# Side-chain replacements in a minibinder against RsfS

The target is the bacterial ribosomal silencing factor RsfS: MESRDLLKIAYKAIEDKKGENIKMIDISQISSIADYFIITEGGNINQIQAIADEVEEQLEKAGASPKHIEGYRNASWILLDYTDIVVHIFAKEDRKFYDLERIWADGIFLEKI

The starting design is a 68-residue helical minibinder: PSEEAQRKAEEKMREALRVIHEGVIAGKISLEETLRRLREILREMEELGEEANAPAIYFLRQAIKRLQ

Co-folded model of the target and the binder:
């Protein structure tokens, strides 16, 4: 499954769970870290965890398993590593603090998938 | 993890993200210097404890692995 397909599934899952301010960044041309980041935020721990659960469920249905998951319990920053894509789900304060999308500003931001 | 350890780990991760930008994206420092700085920051974060910021430590480990 191509990285763009993983990204589309993750985006839909986030959208279905009302993840806010979804940003997708193509970093494949500037870094070997991943092909894409997808970044979103939730308003509380339960929603942040629900977004992560939905992303994992939908990707598993499509045959993708995460290489690693971090931060689920605290839900300040949940990281889902699918190798070619990395899903970042933040609490709003933490998203503002880390500002990942600004750091990767030279990447290609995707408006829709 | 203590509140102080969490705060220190957050500041270290923000520093690491700046180093990644300067070395990988902006090209202002060499890859060798980038990796040296990232490994140092990672070591400092590990000394604060994994629980202080587990996603940041994981992200930084993967970034270093992929860049070397």

The site on RsfS has a largely hydrophobic surface formed by Phe37, Trp77 and Leu79 on strands and Phe97, Tyr98, Leu100, Ile103 and Trp104 on helices. It also includes charged residues such as Lys67, Glu70 and Asp81, and a loop running from Ile30 to Ile33. Binder helix 1 lies mostly against the target's helices, while helix 3 covers the strands and that loop.

All structures and outcomes here are computed, and none comes from a measurement.

## L17K/A63R

This candidate's predicted grip on RsfS is looser than the starting design's. Binder Leu17, on helix 1, originally nestles against target Tyr98, Leu100 and Ile103, and Ala63, on helix 3, meets target Ile33. The variant has no reliable placement, so its contacts are unknown, but both replacements bring long, charged side chains to nonpolar patches.

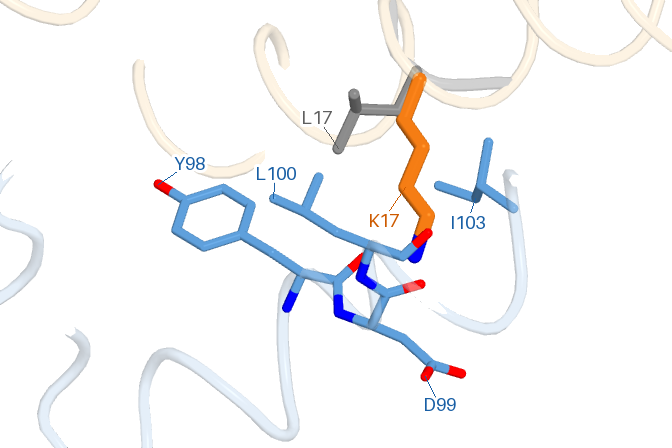
L17K is overlaid on the earlier pose, with the old side chain gray, the new one orange, and target Tyr98, Leu100 and Ile103 blue. Only one of the repeated predictions is pictured each time, with dashes for its possible hydrogen bonds; the text counts only contacts that most of the models share.

## E10D/L17D

With E10D/L17D, computed affinity slips. Binder Glu10, on helix 1, touches target Phe97 and sits near the like-charged Asp94. No trustworthy pose emerges for the variant. A likely culprit is binder Asp17, whose carboxylate would be costly to bury where leucine sat, although the shorter side chain at position 10 may contribute.

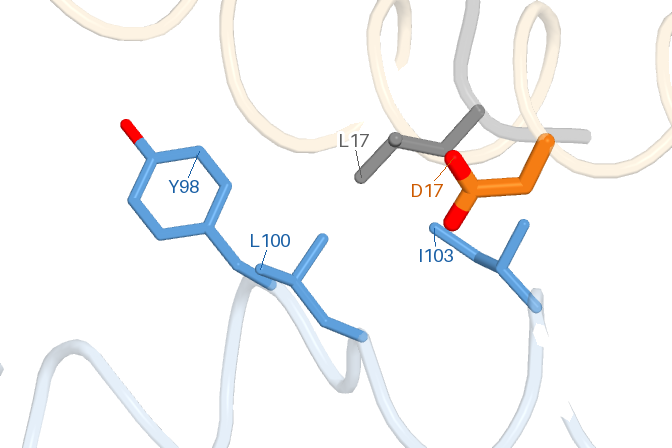
L17D is shown beside target Tyr98, Leu100 and Ile103.

## R14F/Y58H

Modeling suggests that the binder loses affinity with R14F/Y58H. Its Arg14, on helix 1, lies against target Phe97 and hydrogen-bonds to that residue's backbone. Its Tyr58, on helix 3, rests on target His68, Glu70 and Leu79 and hydrogen-bonds to Asp81. The new arrangement is uncertain, but phenylalanine has no side-chain donor, and histidine may be too short to reach Asp81.

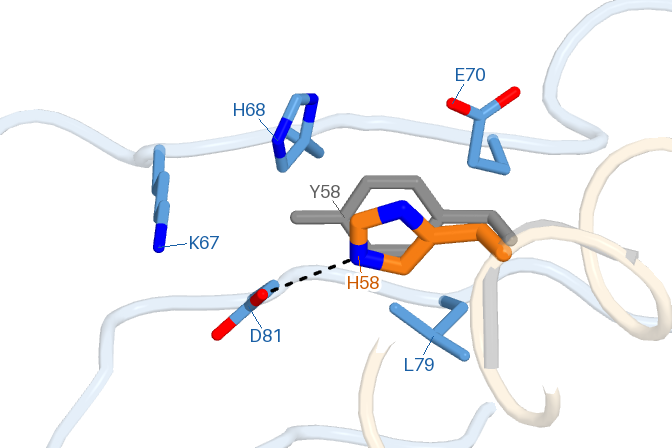
Y58H is shown with target His68, Glu70, Leu79 and Asp81.

## P55F/F59V

In the modeled complex, P55F/F59V binds less favorably than the running best. On helix 3, binder Pro55 fits against target Glu70, Gly71 and Trp77, while binder Phe59 covers target Phe37, Leu79 and His88. Without a dependable pose, one can only infer crowding at the first position, a cavity at the second, or both.

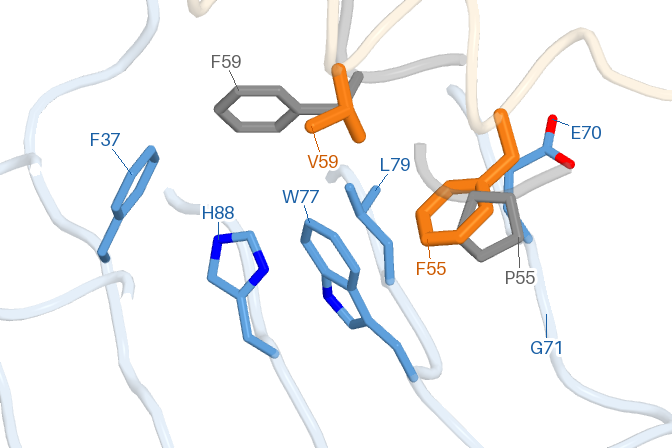
P55F/F59V appears among target Phe37, Glu70, Gly71, Trp77, Leu79 and His88.

## R14M/P55E

The R14M/P55E form is predicted to perform worse than the running best. Its position on the target is unresolved. Methionine cannot reproduce arginine's hydrogen bond to target Phe97, and glutamate at binder position 55 would probably be repelled by target Glu70.

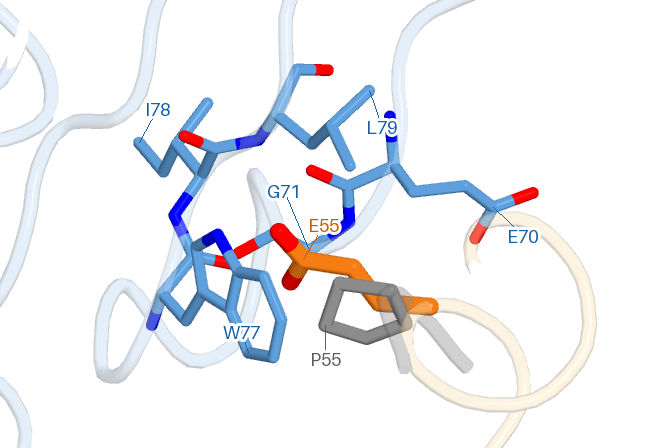
P55E is laid onto the earlier pose near target Glu70, Gly71 and Trp77.

## M13Y/Y58F

M13Y/Y58F is expected to disfavor complex formation. Binder Met13, on helix 1, lies against target Trp77 and Tyr98, where a rigid tyrosine ring may be too bulky. Y58F removes the hydroxyl that bonds to target Asp81. The variant's pose is too uncertain to check either explanation.

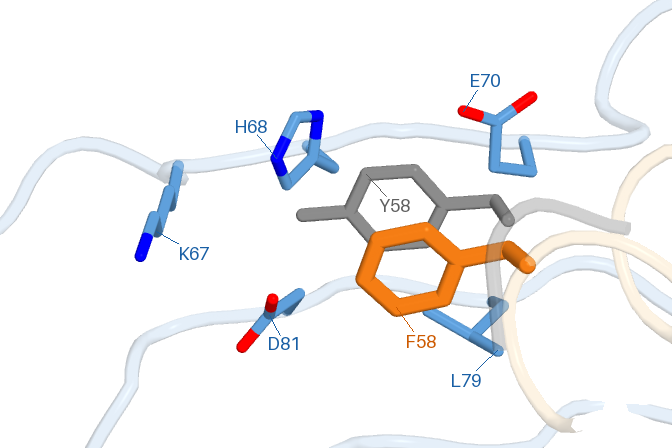
Y58F is drawn with target His68, Glu70, Leu79 and Asp81.

## R14D/P55W

The modeled hold on RsfS loosens with R14D/P55W. No convincing bound arrangement results. Aspartate lacks the reach and donor groups that binder Arg14 offers target Phe97, and tryptophan may not fit proline's compact seat beside target Gly71 and Trp77.

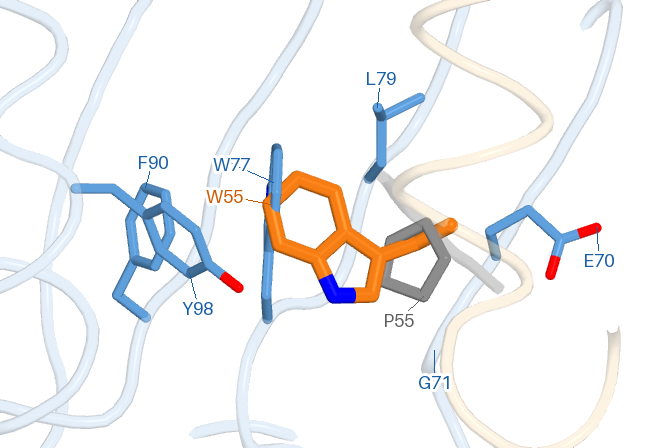
P55W is superimposed on the earlier pose, with target Glu70, Gly71, Trp77 and Tyr98.

## R14L/P55N

Where R14L/P55N is made, predicted affinity falls. The new contacts cannot be read reliably, but leucine cannot hydrogen-bond to target Phe97 through its side chain, and asparagine would put a polar amide where proline's ring meets target Trp77. The starting design remains the running best.

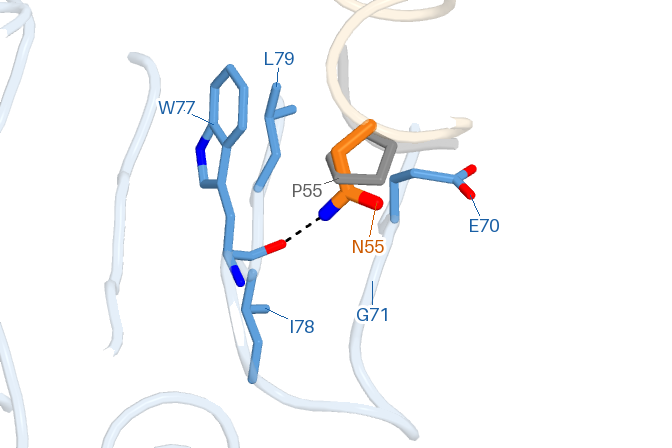
P55N is shown next to target Glu70, Gly71, Trp77 and Leu79.

## M13V/A56G

Modeling suggests a gain in affinity with M13V/A56G, and both replacements are carried forward. Binder Val13 keeps methionine's contacts with target Trp77 and Tyr98, while position 56 on helix 3 only grazes Trp77 as either alanine or glycine. Binder Arg14 actually loses its hydrogen bond to target Phe97, so the contacts do not explain the gain. Smaller side chains may let the binder settle more comfortably around Trp77.

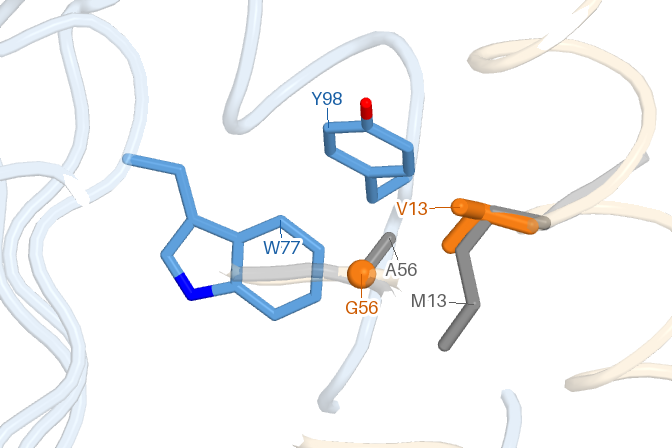
M13V/A56G is shown with target Trp77 and Tyr98.

## V24A/A54F

In the computed complex, V24A/A54F binds less favorably than the new running best. Binder Val24, on helix 1, rests on target Ser31, whereas alanine only brushes Ile30. On helix 3, Phe54 makes no more of its marginal contact with target Glu70 than alanine does. Binder Arg14 regains its hydrogen bond, but the binder's loop residue Asn53 loses one to target Tyr98, which may add to the cost of the lost packing.

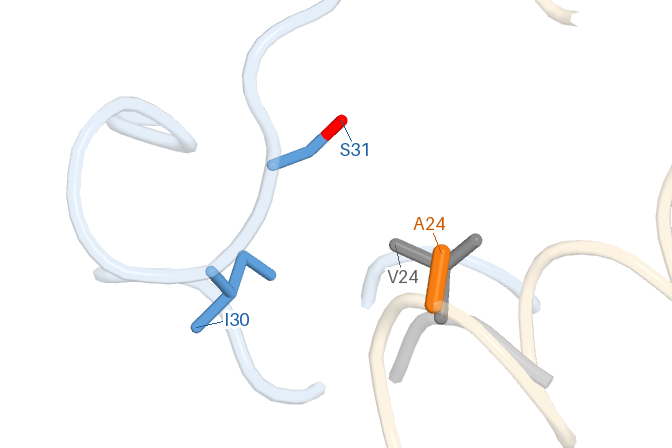
V24A is shown beside target Ile30 and Ser31.

## P55R/A63K

The P55R/A63K form is predicted to perform far worse than the running best. Beforehand, binder Pro55 sits against target Gly71 and Trp77, and Ala63 just reaches target Ile33. The variant cannot be placed with confidence. Long cationic side chains plausibly overfill one or both spots, despite the negative charge of nearby target Glu70.

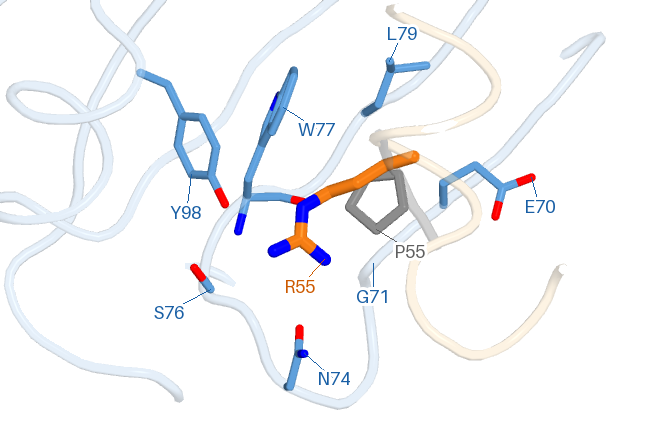
P55R appears among target Glu70, Gly71, Trp77 and Tyr98.

## Q6E/R66P

Q6E/R66P is predicted to favor complex formation by a large margin, and this candidate becomes the running best. Binder position 6, on helix 1, has no lasting target contact before or after. Binder Arg66, near the end of helix 3, packs and hydrogen-bonds with target Ser32 and Ile33, whereas proline merely skims that loop. Meanwhile, binder Phe59 gains contact with target Leu100.

The local contacts do not account for so large a gain. Proline may reshape the helix end and improve seating elsewhere, but its effect cannot be separated from that of Q6E.

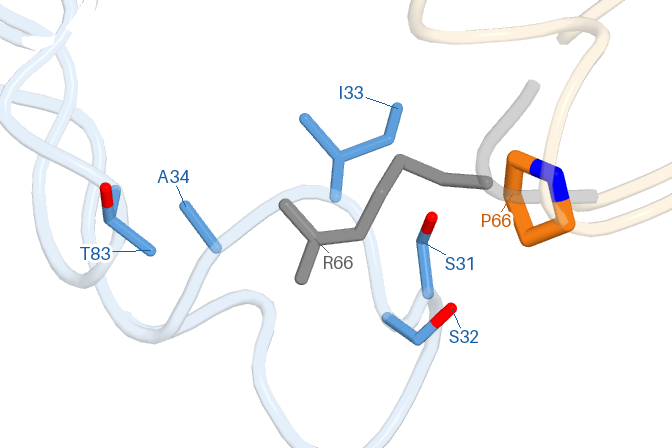
R66P is drawn against target Ser31, Ser32 and Ile33.

## I25V/Y58F

The I25V/Y58F variant's computed grip is far looser than that of the running best. Binder Ile25, on helix 1, touches target Ile103, Trp104 and Asp106, and the shorter valine no longer reaches Ile103. Binder Phe58 retains tyrosine's packing but loses the hydrogen bond to target Asp81, probably leaving that carboxylate poorly satisfied. Either loss could matter.

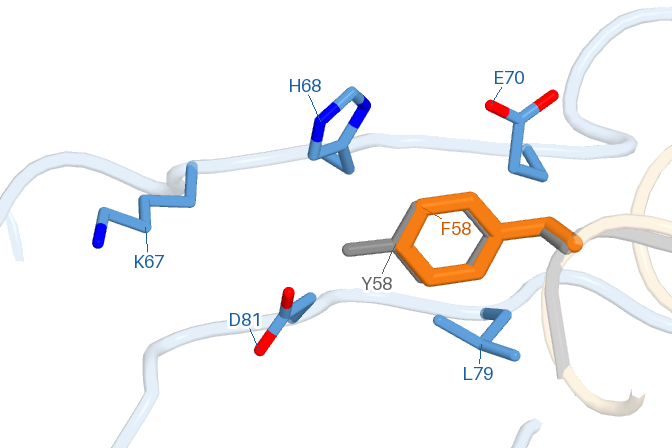
Y58F is shown near target Lys67, His68, Glu70, Leu79 and Asp81.

## Y58F/P66A

With Y58F/P66A, predicted affinity drops steeply. Binder Ala66 makes fuller contact with target Ile33 than proline does, while Phe58 again keeps its neighbors but not the bond to target Asp81. The recurrence points to the tyrosine hydroxyl, although Y58F is not tested alone and removing proline may also hurt.

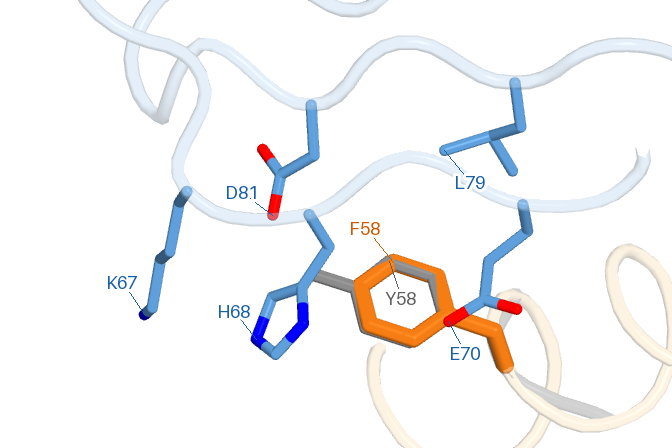
Y58F appears alongside target His68, Glu70, Leu79 and Asp81.

## R14D/A54H

Modeling suggests a large loss of affinity upon R14D/A54H. Binder Arg14 spans target Phe97 and Tyr98, but aspartate reaches only Phe97. Binder His54 trades alanine's glancing contact with target Glu70 for packing against Trp77 and a hydrogen bond to Tyr98, and binder Pro55 picks up target Leu79.

Against those gains, binder Asn53 loses its bond to target Tyr98, binder Tyr58 leaves target Glu70, and binder Phe59 leaves target Trp77. The new contacts seem to displace more useful ones.

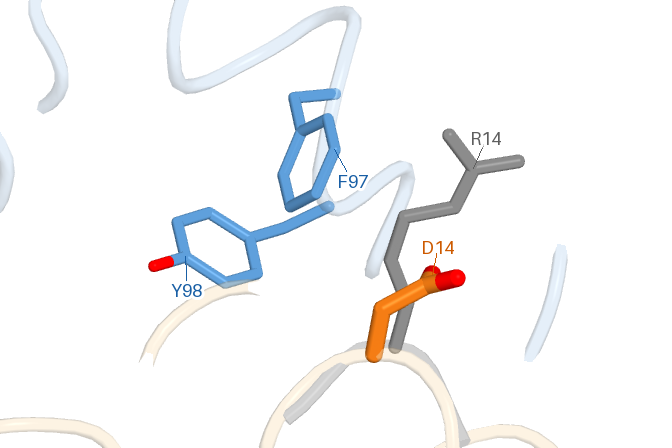
R14D is shown with target Phe97 and Tyr98.

## E11A/G56S

In the modeled complex, E11A/G56S binds far less favorably than the running best. Binder Glu11, on helix 1, only grazes target Phe97, as Gly56 does target Trp77. These light contacts do not explain the drop, and the variant has no reliable pose. Serine may crowd Trp77 or bury an unpaired hydroxyl, though E11A could share the blame.

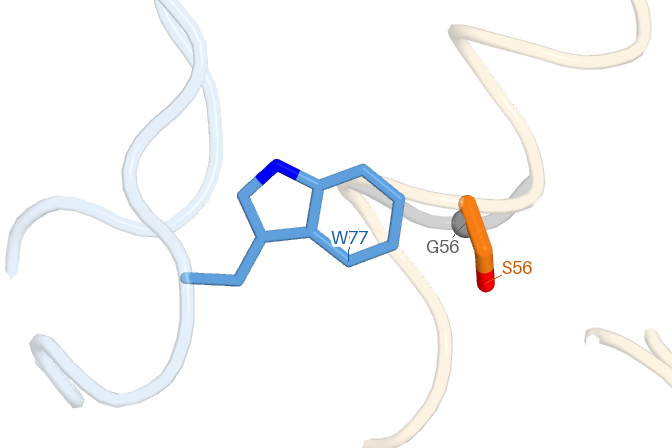
G56S is shown beside target Trp77.

## What RsfS wants from a binder

The best design overall carries Q6E/M13V/A56G/R66P and is predicted to bind far better than the start, with a confidently modeled interface: PSEEAERKAEEKVREALRVIHEGVIAGKISLEETLRRLREILREMEELGEEANAPGIYFLRQAIKPLQ

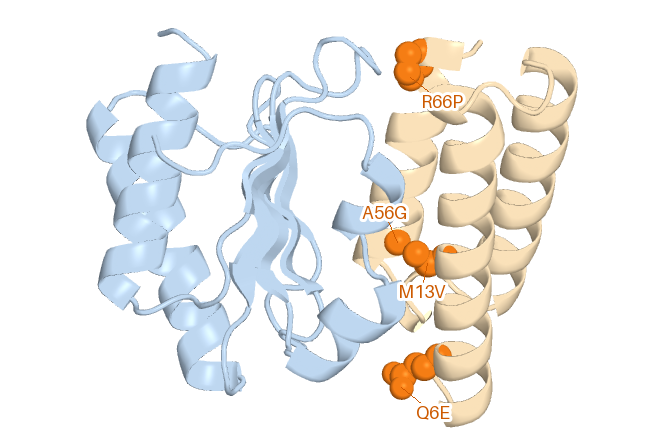
The whole final complex shows the target in pale blue and the binder in pale orange, with side chains that differ from the start as orange spheres.

On binder helix 1, the predictions favor aliphatic side chains: compact Val13 against target Trp77 and Tyr98, Leu17 against target Tyr98, Leu100 and Ile103, and Ile20 and Ile25 against target Trp104. The binder's long Arg14 covers target Phe97 and Tyr98. On helix 3, they favor Pro55 and a tiny residue at 56 beside target Trp77, with aromatic Phe59 bridging the target's strands and helices.

The favored design also has hydrogen bonds from binder Tyr58 to target Asp81, binder Asn53 to target Tyr98, and binder His21 to the backbone of target Ile103. Those made by binder Arg14 and Arg66 appear dispensable, and Pro66 is favored together with Glu6.

The predictions argue against charge at binder positions 17 and 63, bulky or polar replacements at 55, large rings at 54, shorter side chains at 14, 24, 25 and 59, and removal of the Tyr58 hydroxyl. Because every candidate changes two residues, each single-position preference remains an inference.